# Antibody Fv mutants against a halobacterial TRAM domain-containing protein

The target, a TRAM domain-containing protein from Halobacteria: MTLTRSDVERGDRVVVSFADDDEEEYAGEVTGLAEHRIRIEPDASVVTRIRVGVDDAGQPAGARVETHHRELTREVADLEFEG

The starting Fv, numbered sequentially along each chain: VH: EVKLHQSGAELVNPGASVKISCKAPGYTLTDNYIEWVKQRPGHGLEWIGEIYAGDGNTNYNEKFKDKATFTADTSSNTAYMQLSSLTSDDSAVYYCAKLSVVYWGQGTTVTVSS VL: DIELTQSPSSMYASLGERVTITCKASQDEDWDINWFQQKPGKSPKTLIYHVSKLHDGVPSRFSGSGSGQDYSLIISSLEFEDMGIYYCLQTEDLPYTFGGGTKLELK

Predicted starting complex, target first:
């Protein structure tokens, strides 16, 4: 079940997966929250930050996935609590 | 070191259009948002908007949606901003930037004259 | 739109002095605050991104911190080349917004 913006708090452990590759996922900590965005610092060293965009209903949609030299837009498939 | 390289200064007539280019040698433009920023003396800095060159997705500051148009050419690894219906208020230095880690272009001065 | 209010708007400081510049966000959220320096006639130079991360090639005398509404740029020991205007920038929510700037001059 996909978490919404209102389900998460700073410090929560979450897992993000993407529509374009259902085997790729990142676990991380929610480090920042805004009205239409959830900022996640993933455990992986290659991906340094994920900013999940949320719509007016709080549903995850696109995400900006950052590495040291690149930022990609990916469609979010799921956002869940780790564990 | 990442460098964004912008096209040169423009002197243009009121009512005309101008198109500013932004190249990112050594980067794959299609993997990045490119941001556009306006700076006028006494008016600070204003974010115009952004383009994700990979899919052409754009987000415009509402103040500039009728003034600026973003495009990108993936074959030349170049982003563009077109400014239309130029007035003296459009005279400024315009920057392209990668604001996710905050790299800046060198700026393009646009001067609108009679 | 989120307003960023910088303080002070201008200041004088001596070489070797510890300088603190603040950026206050109009709402109490977790803002992605960045700091950059601009010298007259030059393009901006990034100092700090993601609130506290030092940009490549920036001297370690620069640091950033903050949360909620209150963010700071600190220069631990002011040097001659640090003169210029300092801006904060939030890159969390669209539209991205800039602080009004802090002009730093040497005594």
């Amino acid at each position: 079940m996909t978490l919404t913006r209102s389900d998460v708090e700073r410090g929560d452990r979450v897992v993000v997966s993407f529509a374009d590759d259902d085997e790729e996922e990142y676990a991380g900590e929610v480090t920042g929250l805004a009205e239409h965005r959830i900022r996640i610092e993933p455990d992986a060293s290659v991906v340094t930050r994920i900013r999940v965009g949320v719509d007016d209903a709080g549903q995850p949609a696109g995400a900006r996935v950052e590495t040291h030299h690149r930022e990609l837009t990916r469609e979010v498939a799921d956002l869940e609590f780790e564990g | 070191e990442v460098k964004l390289h912008q096209s040169g200064a423009e002197l243009v007539n009121p009512g005309a259009s101008v198109k500013i280019s932004c190249k990112a040698p050594g980067y794959t433009l299609t993997d990045n948002y490119i941001e556009w920023v306006k700076q006028r003396p006494g008016h600070g800095l204003e974010w115009i908007g952004e383009i994700y060159a990979g899919d052409g997705n754009t987000n415009y500051n509402e103040k500039f949606k009728d003034k600026a148009t973003f495009t990108a050419d993936t074959s030349s690894n170049t982003a563009y901003m077109q400014l239309s219906s130029l007035t003296s208020d459009d005279s400024a230095v315009y920057y392209c930037a990668k604001l996710s880690v905050v790299y800046w272009g060198q700026g393009t001065t646009v001067t609108v004259s009679s | 739109d989120i307003e960023l209010t910088q303080s002070p708007s201008s200041m004088y400081a001596s070489l070797g002095e510890r300088v603190t510049i603040t950026c206050k966000a109009s709402q109490d959220e977790d803002w992605d605050i960045n700091w950059f320096q601009q010298k007259p006639g030059k393009s901006p130079k990034t100092l700090i991104y993601h609130v506290s991360k030092l940009h490549d090639g920036v001297p370690s005398r620069f640091s950033g911190s903050g949360s909620g509404q209150d963010y700071s740029l600190i220069i631990s020991s002011l040097e001659f080349e640090d003169m210029g205007i300092y801006y904060c920038l939030q890159t969390e929510d669209l539209p991205y917004t800039f602080g009004g700037g802090t002009k730093l001059e040497l005594k």

Every structure and binding outcome here came from computation rather than experiment.

## CDR-H2 and the light-chain loops

The first mutant combined heavy-chain Y52V with light-chain D32P and Y96G. In the starting design, our initial reference, heavy-chain Y52 packed on target L72 and T73 and hydrogen-bonded to the T73 backbone. Light-chain D32 formed a salt bridge with target R49, and light-chain Y96 hydrogen-bonded to target R64. Together, the replacements seemed to leave predicted affinity far lower. The mutant could not be placed reliably on the target, and no single replacement could be blamed.

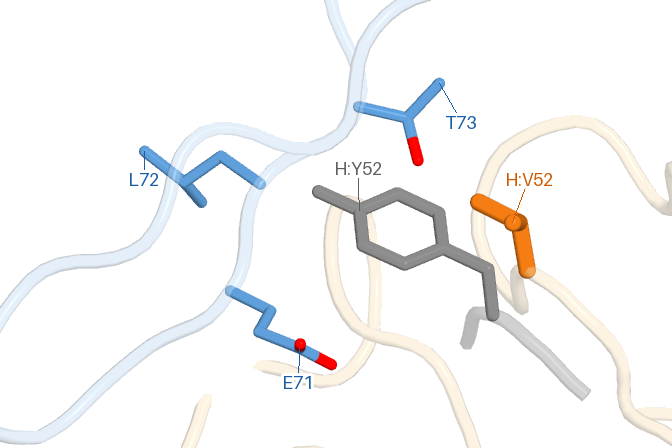
Heavy-chain Y52V beside target E71, L72 and T73, with the old side chain gray, the new one orange and target residues blue. Only one of the repeated predictions is pictured each time, with dashes for its possible hydrogen bonds; the description keeps to bonds found in a majority of the models.

Light-chain D30W replaced an aspartate that lay against target R10 and G32 and formed a salt bridge with R10. This binder was a stronger predicted hit and became the reference. The tryptophan packed on R10, and its backbone hydrogen-bonded to target R39. Heavy-chain Y27 gained a hydrogen bond to target H69, and heavy-chain S100 to target R49 and R51, while light-chain H50 lost its bond to R49. An indole can lie favorably against arginine, which may have outweighed the lost charge pair.

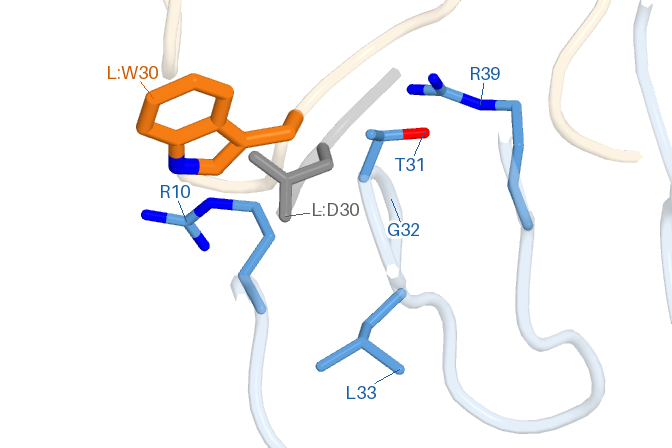
Light-chain D30W with target R10, G32 and R39.

## The heavy-chain loops facing target R64 to T73

Heavy-chain Y33P replaced a tyrosine that packed on target R64 and E71 and hydrogen-bonded to T73. According to the model, it probably diminished binding greatly. Proline kept only the packing on E71, the pose shifted, and neighboring heavy-chain contacts with target H69 and L72 disappeared. Proline presumably lacked the reach and polar group to span this site.

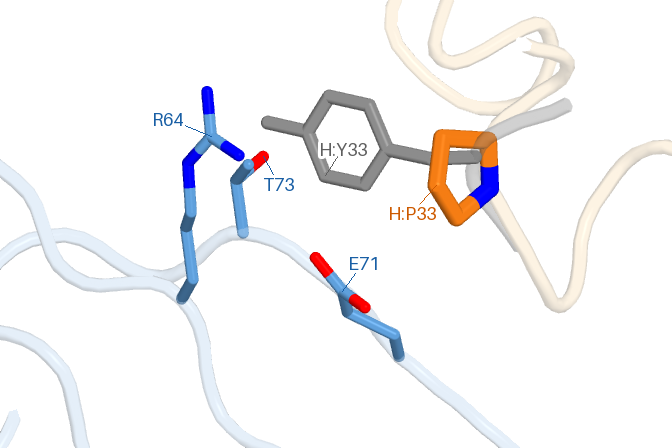
Heavy-chain Y33P with target R64, E71 and T73.

Heavy-chain Y103S shortened a residue that only grazed target H68 and H69. Against the reference, the prediction came out about equivalent. Serine made no lasting contact, and heavy-chain V101 took over from heavy-chain Y27 in packing on H69. The ring at 103 apparently contributed little.

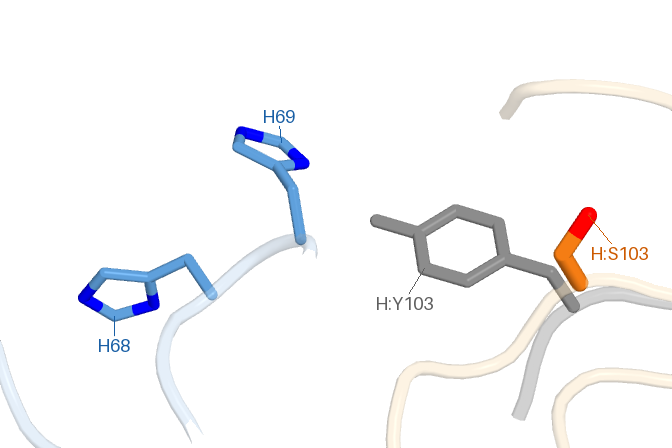
Heavy-chain Y103S with target H68 and H69.

Heavy-chain N32S changed an asparagine that, in the reference, just brushed target H69, R70 and E71. It appeared to leave predicted affinity much lower. Serine packed on E71 and made a main-chain hydrogen bond with it, but the pose moved, taking heavy-chain Y27 off target H69 and heavy-chain D31 off target L72. The longer amide may have helped position the loop despite touching so little.

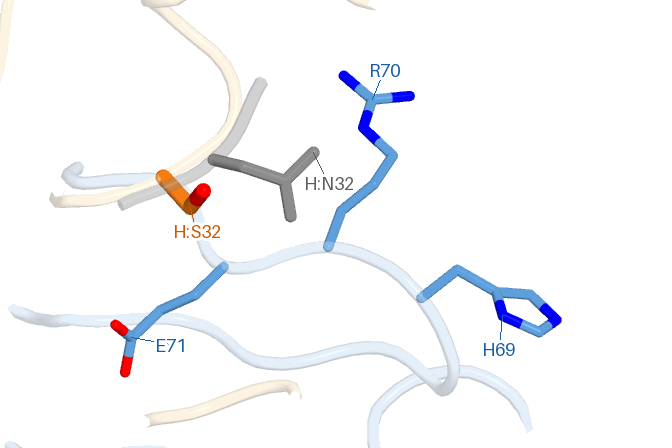
Heavy-chain N32S with target H69, R70 and E71.

Heavy-chain Y33M put a flexible thioether in place of the ring contacting target R64, E71 and T73. The result was a far weaker predicted hit than the reference. No dependable pose emerged, suggesting that hydrophobic length could not substitute for a flat, hydrogen-bonding ring.

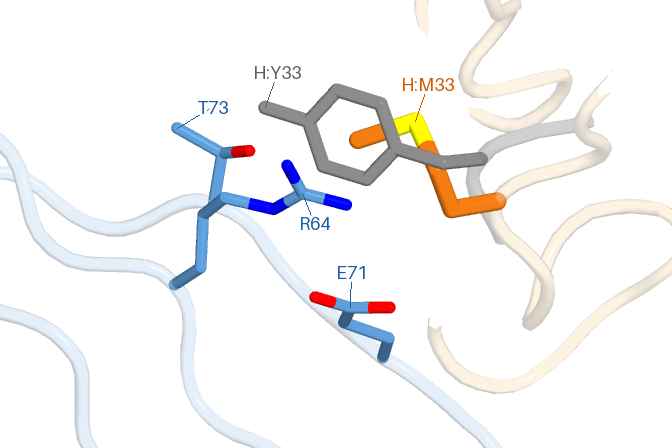
Heavy-chain Y33M with target R64, E71 and T73.

## CDR-H2 and the target's arginine-rich strands

Heavy-chain E50D and Y52Q came together with light-chain D32E. Heavy-chain E50 had paired with target R64, heavy-chain Y52 had rested on target L72 and T73, and light-chain D32 now bridged to both target R39 and R49. The model indicated that the combination likely diminished binding. Both new acids kept their salt bridges, while the glutamine hydrogen-bonded to the target E71 backbone instead of packing. Heavy-chain K98 gained a salt bridge with E71, but heavy-chain S100 lost its bonds to target R49 and R51. Losing the ring was a plausible cause, though it was not isolated here.

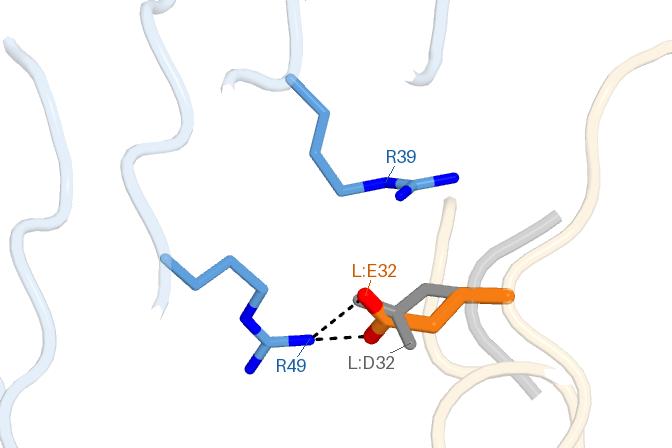
Light-chain D32E with target R39 and R49.

Heavy-chain Y52R changed only the tyrosine that covered target L72 and T73 and bonded to the T73 backbone. Set against the reference, it was predicted to be far worse. The model found no convincing arrangement for the complex. A flexible cation was probably a poor substitute for a ring on this uncharged patch.

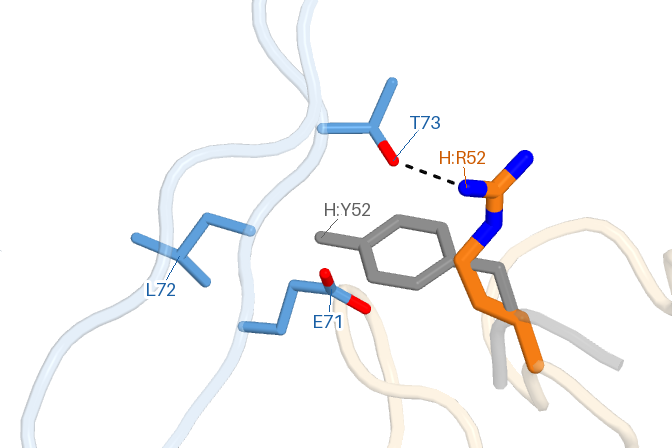
Heavy-chain Y52R with target E71, L72 and T73.

The next mutant carried heavy-chain Y52N and L99V with light-chain H50E. Besides the tyrosine on target L72 and T73, this altered a leucine packed on target E66 and R70, and a histidine that lay against target R49 and hydrogen-bonded to E66. These replacements seemed to lower predicted affinity sharply. With no trustworthy pose, their effects could not be separated, although every mutant lacking heavy-chain Y52 had now fared poorly.

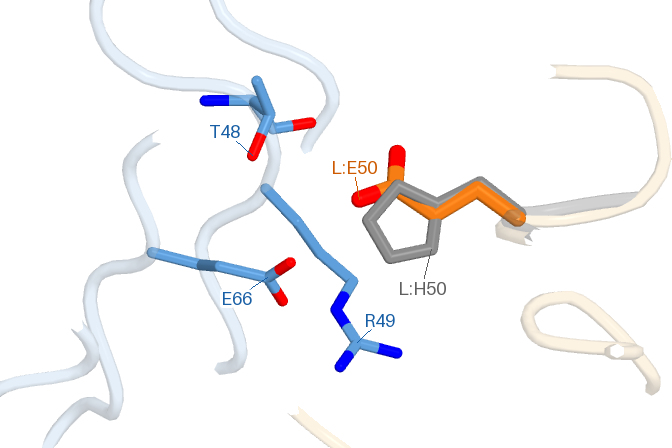
Light-chain H50E, laid onto the earlier design's pose, with target T48, R49 and E66.

Light-chain H50D alone replaced that histidine between target R49 and E66. This binder was a much weaker predicted hit. The aspartate formed salt bridges with target R39 and R49, but gave up the E66 hydrogen bond and sat close to target E41. Heavy-chain E35 also lost its salt bridge with target R64. The site held acids as well as arginines, so repulsion probably offset the new pairing, and might have affected the glutamate mutant too.

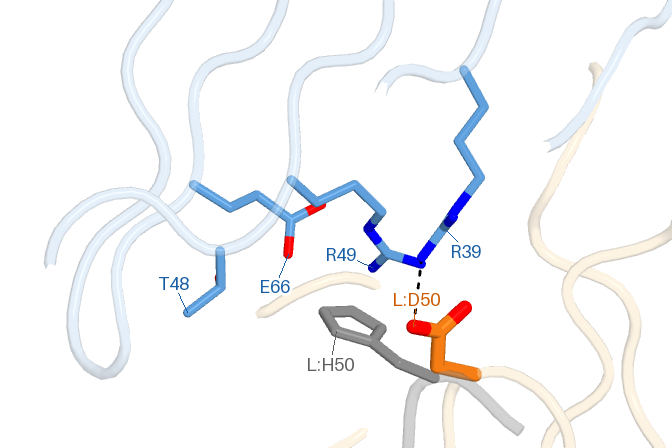
Light-chain H50D with target R39, T48, R49 and E66.

Light-chain T91D replaced a threonine that hydrogen-bonded to target R49 and also engaged R49 and R51 through its backbone. By the model's account, it likely had little effect on binding. The aspartate kept the backbone bond to R51 and formed a salt bridge with R49, as did light-chain E92, while heavy-chain S100 lost its bond to R49. With that arginine already well supplied with partners, the new charge probably just traded one interaction for another.

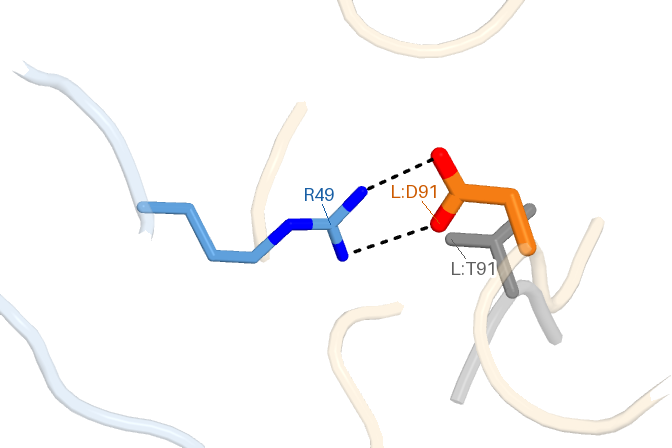
Light-chain T91D with target R49.

## CDR-H1 and CDR-H3

Heavy-chain Y33E introduced an acid where the tyrosine contacted target R64, E71 and T73. The computed comparison put it far below the reference. No credible pose was obtained. Although glutamate could in principle pair with R64, it lacked the ring and would have brought negative charge close to E71.

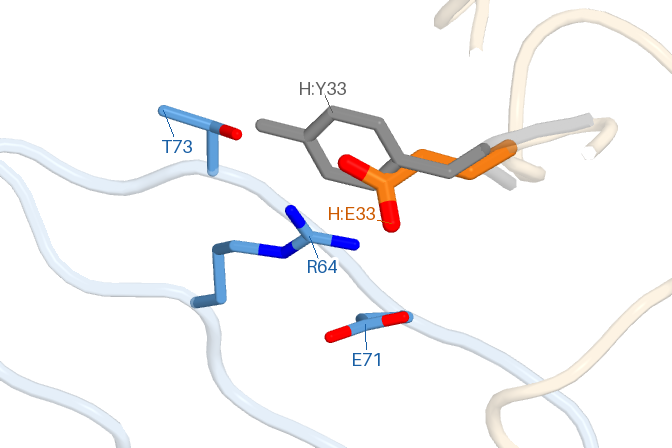
Heavy-chain Y33E, laid onto the earlier design's pose, with target R64, E71 and T73.

Heavy-chain Y27T and Y33K were combined with light-chain W30E. Heavy-chain Y27 had packed on and hydrogen-bonded to target H69, heavy-chain Y33 had spanned target R64, E71 and T73, and light-chain W30 had lain against target R10. Predicted affinity appeared to end up far lower. The binding mode was left unresolved. Losing the ring at 33 might have sufficed, so this said little about the other positions.

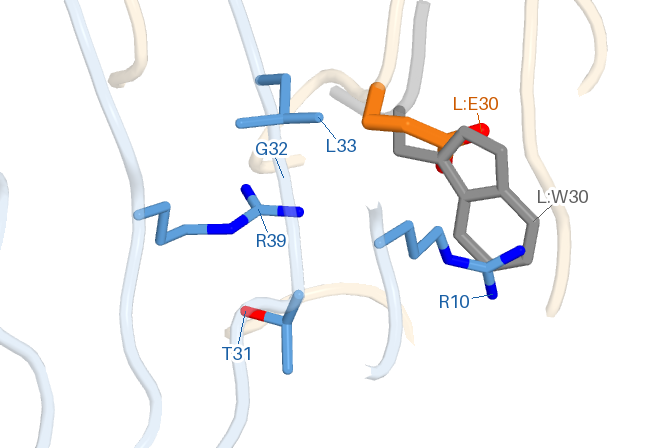
Light-chain W30E with target R10, G32 and R39.

Heavy-chain Y33I placed a branched hydrocarbon at the site bordered by target R64, E71 and T73. It gave a far weaker predicted hit than the reference. Like proline, isoleucine packed only on E71, and heavy-chain Y52 lost its hydrogen bond to the T73 backbone. Again, nonpolar bulk seemed unable to do the job of a polar ring.

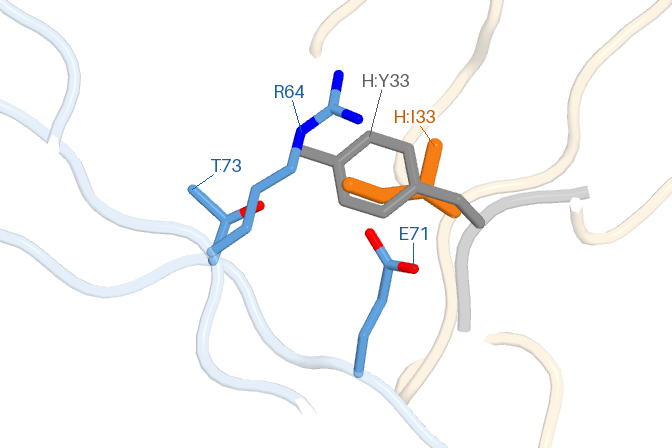
Heavy-chain Y33I with target R64, E71 and T73.

Heavy-chain Y103D revisited the tyrosine that skimmed target H68 and H69. The model suggested that binding was essentially unchanged. Aspartate, like serine, found no stable partner on the target. Heavy-chain Y27 again left H69, and heavy-chain Y52 lost its hydrogen bond, while heavy-chain N32 gained one to the H69 backbone. Position 103 looked tolerant, and the Y27 contact dispensable.

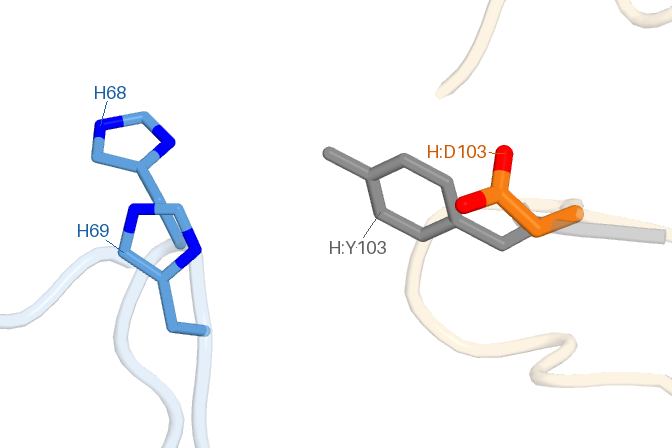
Heavy-chain Y103D with target H68 and H69.

Heavy-chain N32Q, Y33H and L99I were made together. The asparagine had lightly touched target H69, R70 and E71, the tyrosine had contacted target R64, E71 and T73, and the leucine had packed on target E66 and R70. Compared with the reference, the mutant was predicted to be better, and all three replacements were carried forward.

The glutamine hydrogen-bonded to the H69 backbone, and the isoleucine extended its packing to H69. The histidine preserved the tyrosine's contacts and added a hydrogen bond to the E71 backbone. Light-chain H50 regained its bond to target R49, although heavy-chain E35 lost its salt bridge with R64. Histidine was the only replacement tried at 33 that retained an aromatic, hydrogen-bonding ring, which probably explained why it was tolerated. The gain itself could not be assigned to any one change.

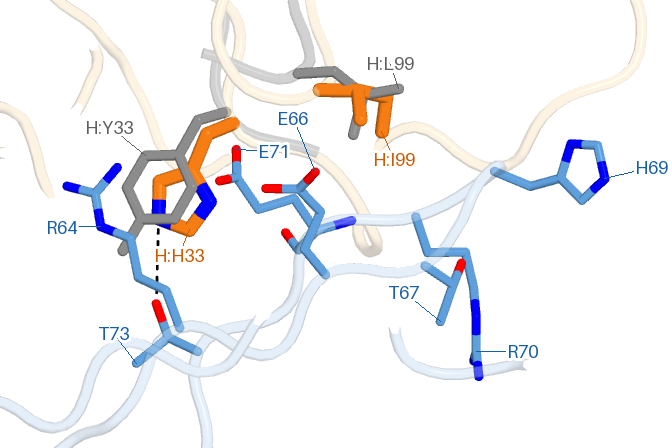
Heavy-chain L99I and Y33H with target R64, E66, H69, R70, E71 and T73.

Heavy-chain V101L enlarged a residue with no persistent target contact in the new reference. It seemed to leave predicted affinity higher, and was kept. Leucine made no persistent contact either, but heavy-chain H33 gained packing on target L72 and a main-chain hydrogen bond with E71, and heavy-chain E35 recovered its salt bridge with R64. Direct contacts did not explain the gain, which may have come from a subtle adjustment of the loops.

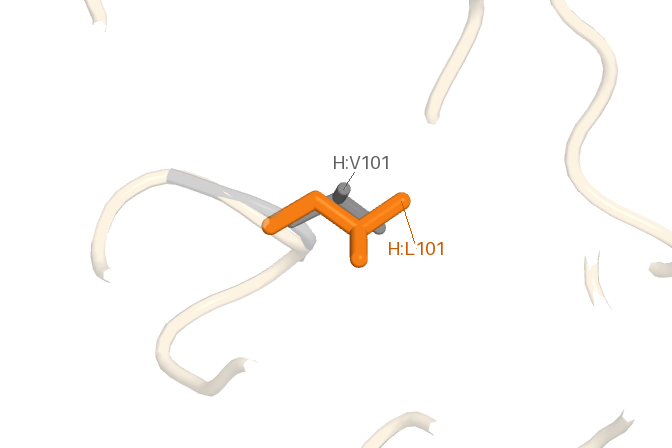
Heavy-chain V101L, with no target residue close enough to be drawn.

## The interface as a whole

The best design carried light-chain D30W and heavy-chain N32Q, Y33H, L99I and V101L. Its interface was modelled with confidence, and it was predicted to bind far better than the starting Fv.

Its sequence: VH: EVKLHQSGAELVNPGASVKISCKAPGYTLTDQHIEWVKQRPGHGLEWIGEIYAGDGNTNYNEKFKDKATFTADTSSNTAYMQLSSLTSDDSAVYYCAKISLVYWGQGTTVTVSS VL: DIELTQSPSSMYASLGERVTITCKASQDEWWDINWFQQKPGKSPKTLIYHVSKLHDGVPSRFSGSGSGQDYSLIISSLEFEDMGIYYCLQTEDLPYTFGGGTKLELK

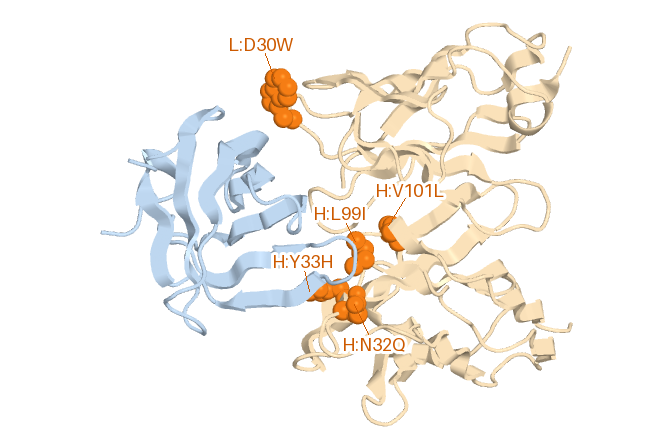
The final complex, with the target pale blue, the binder pale orange and side chains that differ from the start as orange spheres.

Along target R64 to T73, the predictions favored polar aromatic rings: histidine or tyrosine at heavy-chain 33, and tyrosine at heavy-chain 52. Around these, they favored an amide at heavy-chain 32, leucine or isoleucine at heavy-chain 99, and leucine behind the interface at heavy-chain 101. Heavy-chain S100 hydrogen-bonded to target R49, R51 and E71, though it was never varied.

Acids met many of the target's arginines in the best model. Heavy-chain D31 paired with target R70, heavy-chain E35 and E50 with R64, light-chain D32 with R39 and R49, and light-chain E92 and D93 with R37. Yet the predictions did not reward salt bridges everywhere. They preferred tryptophan to aspartate at light-chain 30, against target R10, and histidine to aspartate at light-chain 50, while an acid at light-chain 91 added nothing. Heavy-chain 103 accepted either replacement tried. What the predictions argued against was removing the rings at heavy-chain 33 or 52, shortening heavy-chain 32 to serine, and putting an acid at light-chain 50, near target E41 and E66.